User: The surface covered by this nanobody is a helix and a neighbouring strand of acylphosphatase from a Flavobacteriales bacterium.

Target sequence: MKKYPKQLNIRIFGKVQGVWFRKSVKEQALRIGITGIVMNEPDGSVFIVAKGTEAQLDEFISYCSKGPELAEVKNIHIEEEEVKSFDGFQIIRD

Starting nanobody: EVQLVESGGGLVQPGGSLRLSCAASGRPLSRYDIAWFRQAPGQEREFVAGIPRFLNVTLYADSVRGRFTNSRDNSKNTLYLQMNSLRAEDTAVYYCAANGGEILYIGVEPEKYDYWGQGTLVTVSS

Co-folded model of the target and the binder:
Amino acid sequence: MKKYPKQLNIRIFGKVQGVWFRKSVKEQALRIGITGIVMNEPDGSVFIVAKGTEAQLDEFISYCSKGPELAEVKNIHIEEEEVKSFDGFQIIRD
Amino acid sequence: EVQLVESGGGLVQPGGSLRLSCAASGRPLSRYDIAWFRQAPGQEREFVAGIPRFLNVTLYADSVRGRFTNSRDNSKNTLYLQMNSLRAEDTAVYYCAANGGEILYIGVEPEKYDYWGQGTLVTVSS
């Protein structure tokens, strides 16, 4: 049976900016097959929009809950949203 | 309205193991993000581990990562915490807590959880 993709909006709080989090997230998203975006937020969090199957999203979020070596993840917020189209996985910088 | 009852606490020696249970009633546990917190005498409540609804991911506090394993059995409407390699600093009252809000949450802030059990005491002492 074919699995349908889902989109999750994920906000990650803790020691997550300035620790290579976005780069690591992009690398893992590309490896797993997740499309979407990642960006830093002014409140110090990392915001991720991730599209993939349930299995892909479980693997991806499992990585994000740990993050790279210097990161410290304290809180994770997750919302399901309407599925959109994305061109690969991009880091959004502002 | 979900009701949560913890059990399985007791006295154990350092290096020992203990398995806590959090039994839910009134509502299916699968509809909630569930977490374990602990509180030692004179301390604030401390996040231990949490599982969001719909996902098979556990967030662990760094102090317990690798020693504690969180698991959910929806058929028994129960959350388990397997605690291995226990240390004196693990001594605390352990609570389970649930968030049923619109946004899934797992994390360290006790105020994000609407429902709480009454706790079970774990004492790690020689």

How do the two meet?

Model: All structures and binding outcomes here are predictions from modelled interfaces, not measurements. Numbering runs sequentially along each chain, without an antibody scheme.

The binder's CDR3 lies along the target strand, with L104, I106 and V108 pairing backbone to backbone with target I78, I76 and K74. In CDR2, binder V57 rests against the helix at I61 and S62. Each trial edits the parent, meaning the best design so far.

User: What does L55→A do in CDR2?

Model: Predicted binding is much weaker, and the complex cannot be modelled reliably. Binder L55 only grazes target D58, I61 and I78, so its contacts hardly explain the loss. Its bulk may help support the loop.

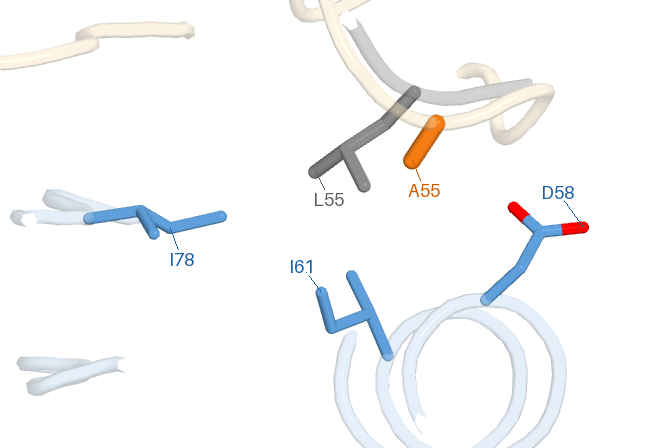
L55→A near target D58, I61 and I78, with the old side chain gray, the new one orange and target residues blue. Throughout, dashed lines are the polar contacts of just the one model drawn; the text counts only contacts that most of the models share.

User: And L104→P in CDR3?

Model: This gives far weaker predicted binding, with no dependable pose. Binder L104 lies against target I78 and hydrogen-bonds to its backbone. Proline lacks an amide hydrogen and restricts the chain, which probably spoils the strand pairing.

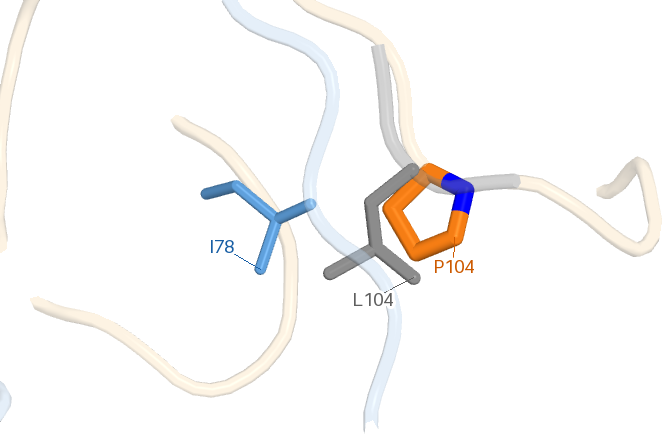
L104→P beside target I78.

User: What about its neighbour, with Y105→L?

Model: Predicted binding becomes much weaker, and the binder's placement is uncertain. Binder Y105 covers target N75 and H77 and hydrogen-bonds to N75. Leucine has neither the flat ring nor the hydroxyl, and either could matter on this polar patch.

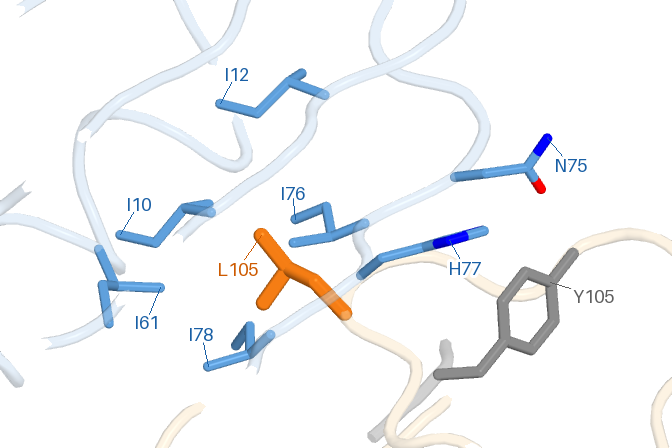
Y105→L laid onto the parent's pose, near target N75, I76, H77 and I78.

User: How does L104→Y fare?

Model: Predicted binding is stronger, so this becomes the parent. Like leucine, the binder's tyrosine touches target I78 and keeps the backbone hydrogen bond. No new partner appears, but the broad ring may cover that hydrophobic side chain better.

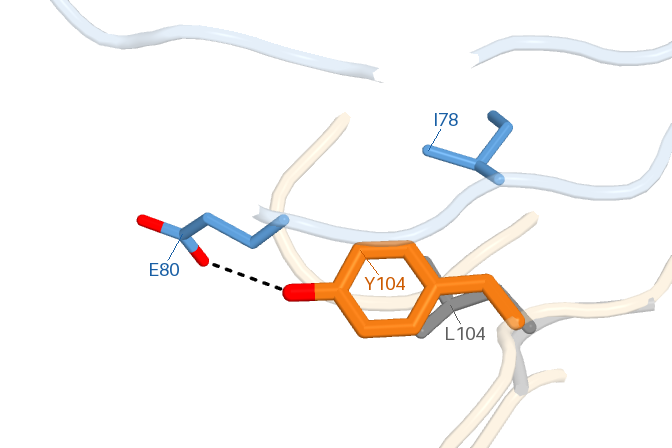
L104→Y with target I78 and E80.

User: What comes of V108→E, further along CDR3?

Model: Predicted binding is about the same, and the parent keeps valine. Both binder residues lean on target K74 and make a backbone hydrogen bond to N75. Glutamate adds a salt bridge with K74, whose benefit may be offset by the cost of shedding water.

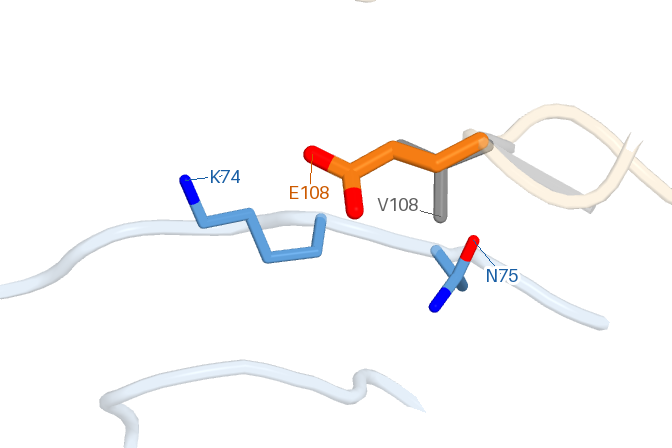
V108→E with target K74 and N75.

User: Back in CDR2, what does L59→F do?

Model: It leaves predicted binding far weaker, without a trustworthy pose. Binder L59 sits against target V73. Phenylalanine is also hydrophobic, but its larger, rigid ring may not fit there.

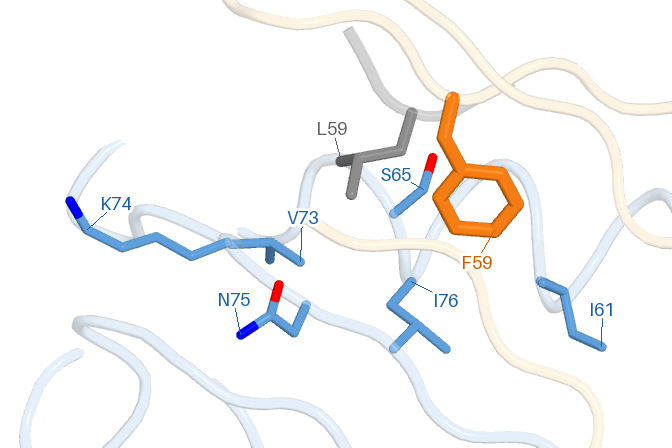
L59→F near target I61, S65, V73 and I76.

User: What about Y105→W together with G107→W?

Model: Much weaker binding is predicted, and no convincing complex emerges. In the parent, binder Y105 engages target N75 and H77, while G107 brushes K74 and N75. Such bulky rings could crowd the paired strands, though neither edit can be blamed individually.

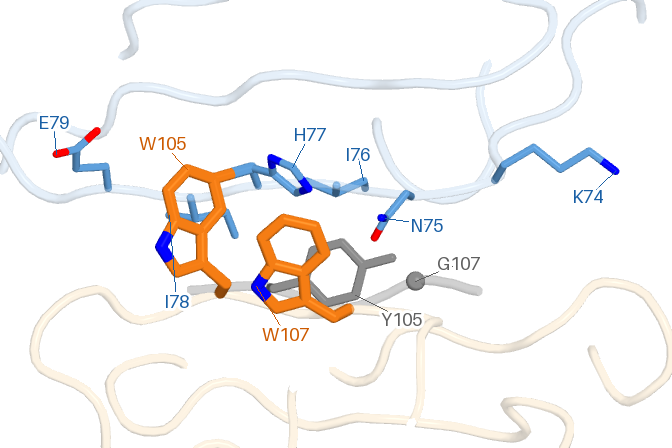
Y105→W and G107→W along the target strand from K74 to E79.

User: And G107→P alone?

Model: Predicted binding is far weaker here too, with the pose in doubt. Binder G107 makes only slight contact with target K74 and N75, but it lies between I106 and V108, which both hydrogen-bond to the target. Proline may force a backbone shape that disrupts them.

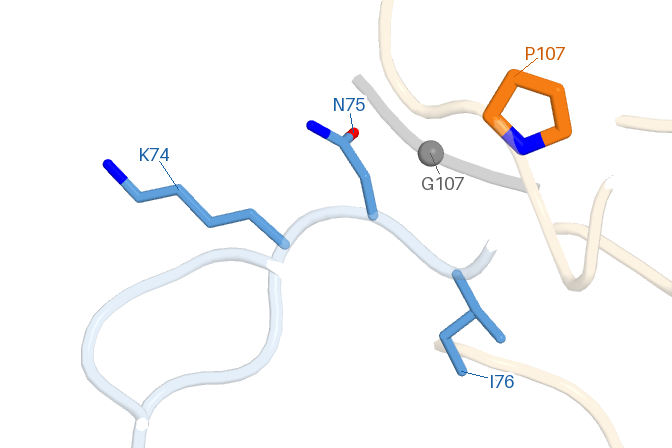
G107→P laid onto the parent's pose, near target K74, N75 and I76.

User: What happens with Y104→K?

Model: Predicted binding is weaker. Lysine preserves the side-chain contact and backbone bond with target I78, while binder N56 loses its backbone hydrogen bond to target D58. A flexible, charged chain is plausibly a poorer cover for isoleucine than a ring.

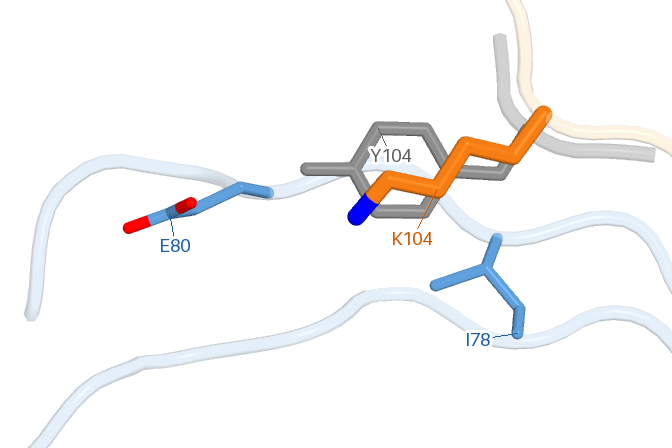
Y104→K with target I78 and E80.

User: How about Y105→I with I106→L?

Model: The pair makes predicted binding much weaker, and the binder has no reliable placement. Isoleucine cannot reproduce binder Y105's hydrogen bond to target N75, and leucine reshapes the side chain that meets target I76. The earlier Y105→L result suggests that losing tyrosine could be enough, so the effect of I106→L remains unknown.

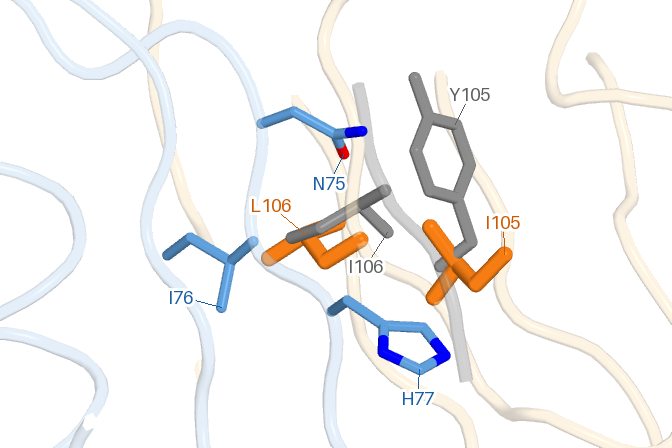
Y105→I and I106→L with target N75, I76 and H77.

User: What do V108→P and E109→D do together?

Model: Weaker binding is predicted. Binder P108 rests against target N75, giving up valine's contact with K74 and its backbone bond to N75. The shorter D109 loses glutamate's faint contact with N75. Elsewhere, binder Y105 no longer hydrogen-bonds to target N75, and binder V57 comes away from target D58.

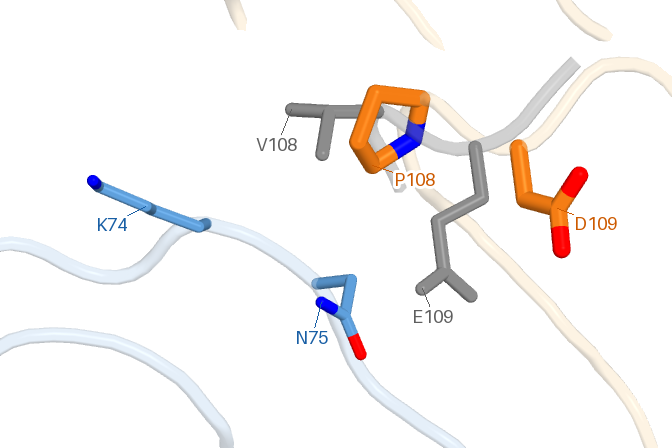
V108→P and E109→D with target K74 and N75.

User: And V108→P by itself?

Model: Predicted binding is again weaker. Proline touches target N75, with the same losses at binder positions 108, 105 and 57, so E109→D is not needed for the decline. Since glutamate is tolerated at 108, the likely problem is proline's constrained backbone and missing amide hydrogen.

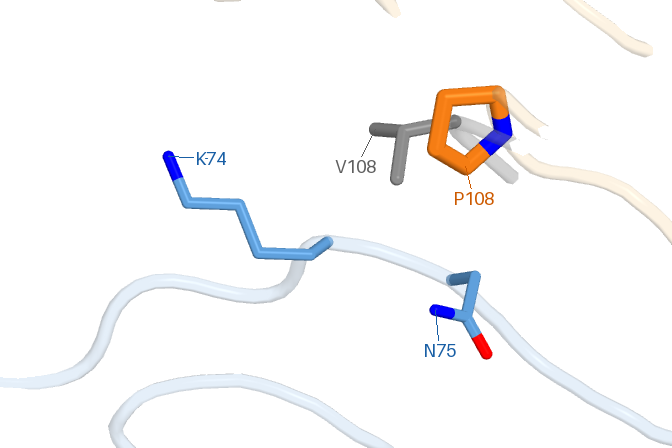
V108→P with target K74 and N75.

User: What about L29→I in CDR1 with E102→R in CDR3?

Model: Together they give stronger predicted binding, and both pass into the parent. Binder position 29 has no consistent target contact before or after, and E102 has none either. R102, however, lies against target E79 and forms a salt bridge with it. That charge match is the likelier cause, although this trial cannot separate the edits.

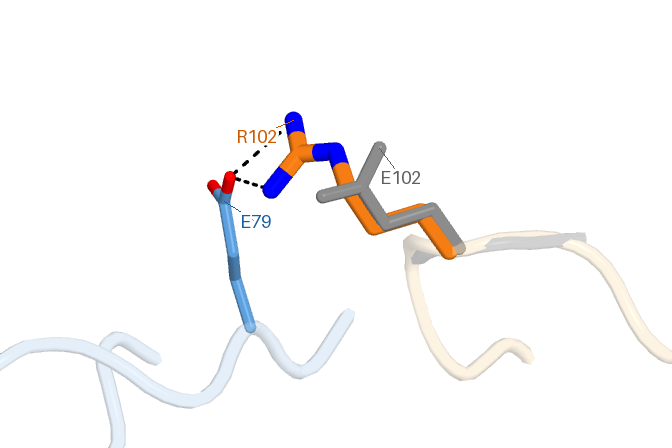
E102→R with target E79.

User: How does P52→L turn out in CDR2?

Model: Predicted binding is stronger, and the edit is carried forward. Binder P52 sits against target I78, whereas leucine only skims it, and binder V57 loses contact with target D58. These contacts do not explain the gain. Removing proline may let the loop settle more comfortably.

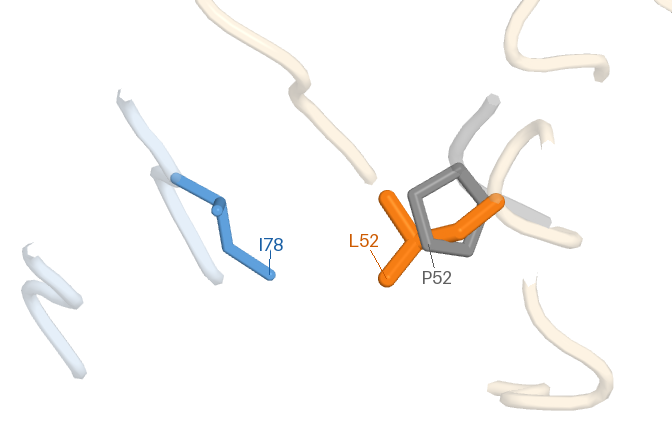
P52→L near target I78.

User: What does Y105→R do?

Model: It makes predicted binding weaker. Arginine stays against target H77 and hydrogen-bonds to it, but loses tyrosine's contact and bond with N75. Binder E109 now touches N75 and bonds to H77, evidently without making up the difference. Tyrosine seems better shaped to span both target residues.

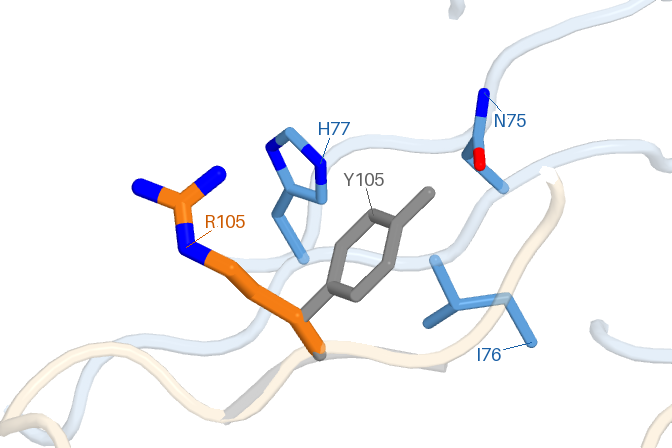
Y105→R with target N75, I76 and H77.

User: And T58→I in CDR2?

Model: Predicted binding is essentially unchanged, so threonine stays. Binder T58 makes a backbone hydrogen bond to target S65, while isoleucine has only a glancing contact there. That bond appears dispensable, or its loss is compensated.

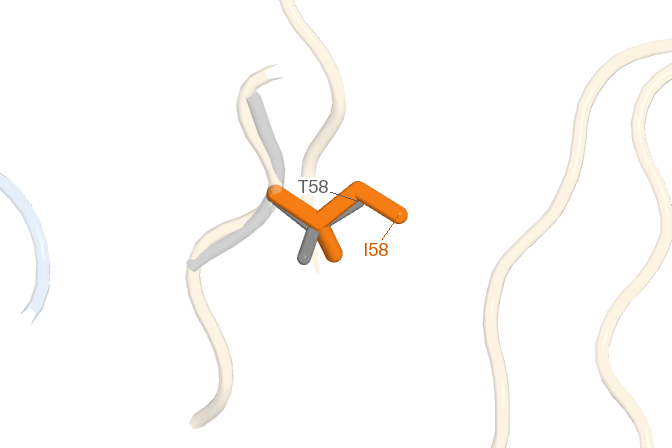
T58→I, with no target residue close enough to be drawn.

User: What is the result of Y104→D?

Model: Far weaker binding is predicted. Aspartate retains the contact and backbone bond with target I78, so the pairing alone is not enough. A short, charged side chain probably covers isoleucine poorly, and nearby target E80 may repel it.

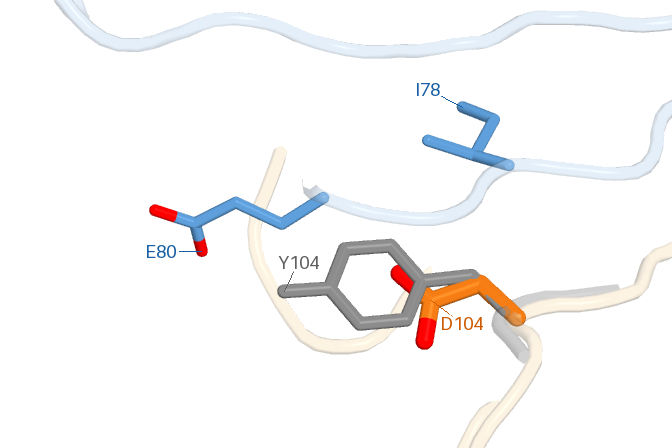
Y104→D with target I78 and E80.

User: What if I29→L restores the original CDR1 residue?

Model: Predicted binding holds level, and the parent keeps isoleucine. Neither binder residue has a lasting contact with the target. This points to E102→R as the source of the earlier joint gain.

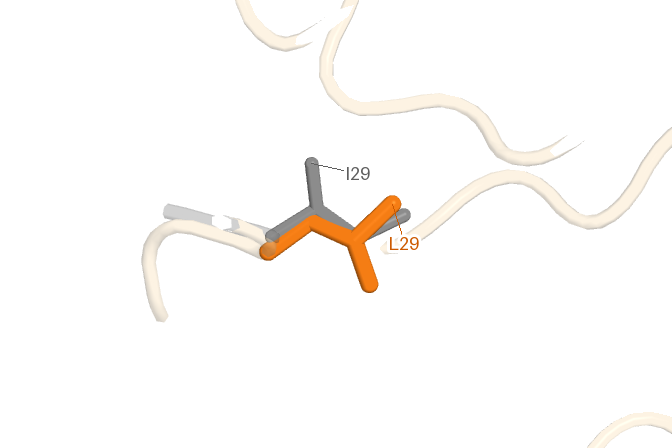
I29→L, with no target residue close enough to be drawn.

User: And Y104→V?

Model: Predicted binding is much weaker. Valine keeps the contact and backbone bond with target I78, and binder L55 gains a contact with target I61. Valine is uncharged and suits strands, so the loss suggests that position 104 also needs size and reach.

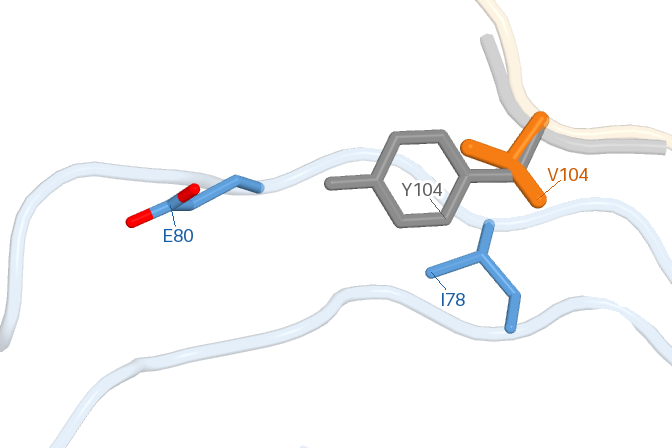
Y104→V with target I78 and E80.

User: Which design is best overall?

Model: It is the parent carrying L29→I, P52→L, E102→R and L104→Y. Its predicted binding is much stronger than the starting design's, and its interface is modelled with confidence.

Final nanobody: EVQLVESGGGLVQPGGSLRLSCAASGRPISRYDIAWFRQAPGQEREFVAGILRFLNVTLYADSVRGRFTNSRDNSKNTLYLQMNSLRAEDTAVYYCAANGGRIYYIGVEPEKYDYWGQGTLVTVSS

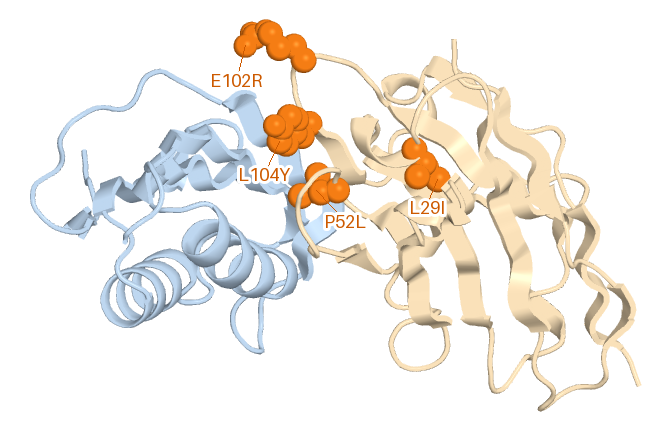
The whole final complex, with the target pale blue, the binder pale orange and side chains that differ from the start shown as orange spheres.

User: What does this target want from a binder?

Model: The predictions favor a CDR3 that pairs with the target strand, with backbone hydrogen bonds from binder 104, 106 and 108 to target I78, I76 and N75. At 104 they favor a large side chain over I78, with tyrosine ahead of leucine, while lysine and especially aspartate or valine fall short. At 105, tyrosine spanning target N75 and H77 beats every replacement tried. Binder I106 supplies hydrophobic contact with target I76, though it is never changed alone. Position 108 accepts valine or glutamate beside target K74, and arginine at 102 complements target E79.

In CDR2, the favored design has L55 and N56 at target D58, V57 against target I61 and S62, and L59 against target V73. Leucine is preferred to proline at binder 52, while binder 29 and 58 tolerate the swaps tried.

The predictions argue against proline at 104, 107 or 108, tryptophans at both 105 and 107, shrinking L55 to alanine and enlarging L59 to phenylalanine.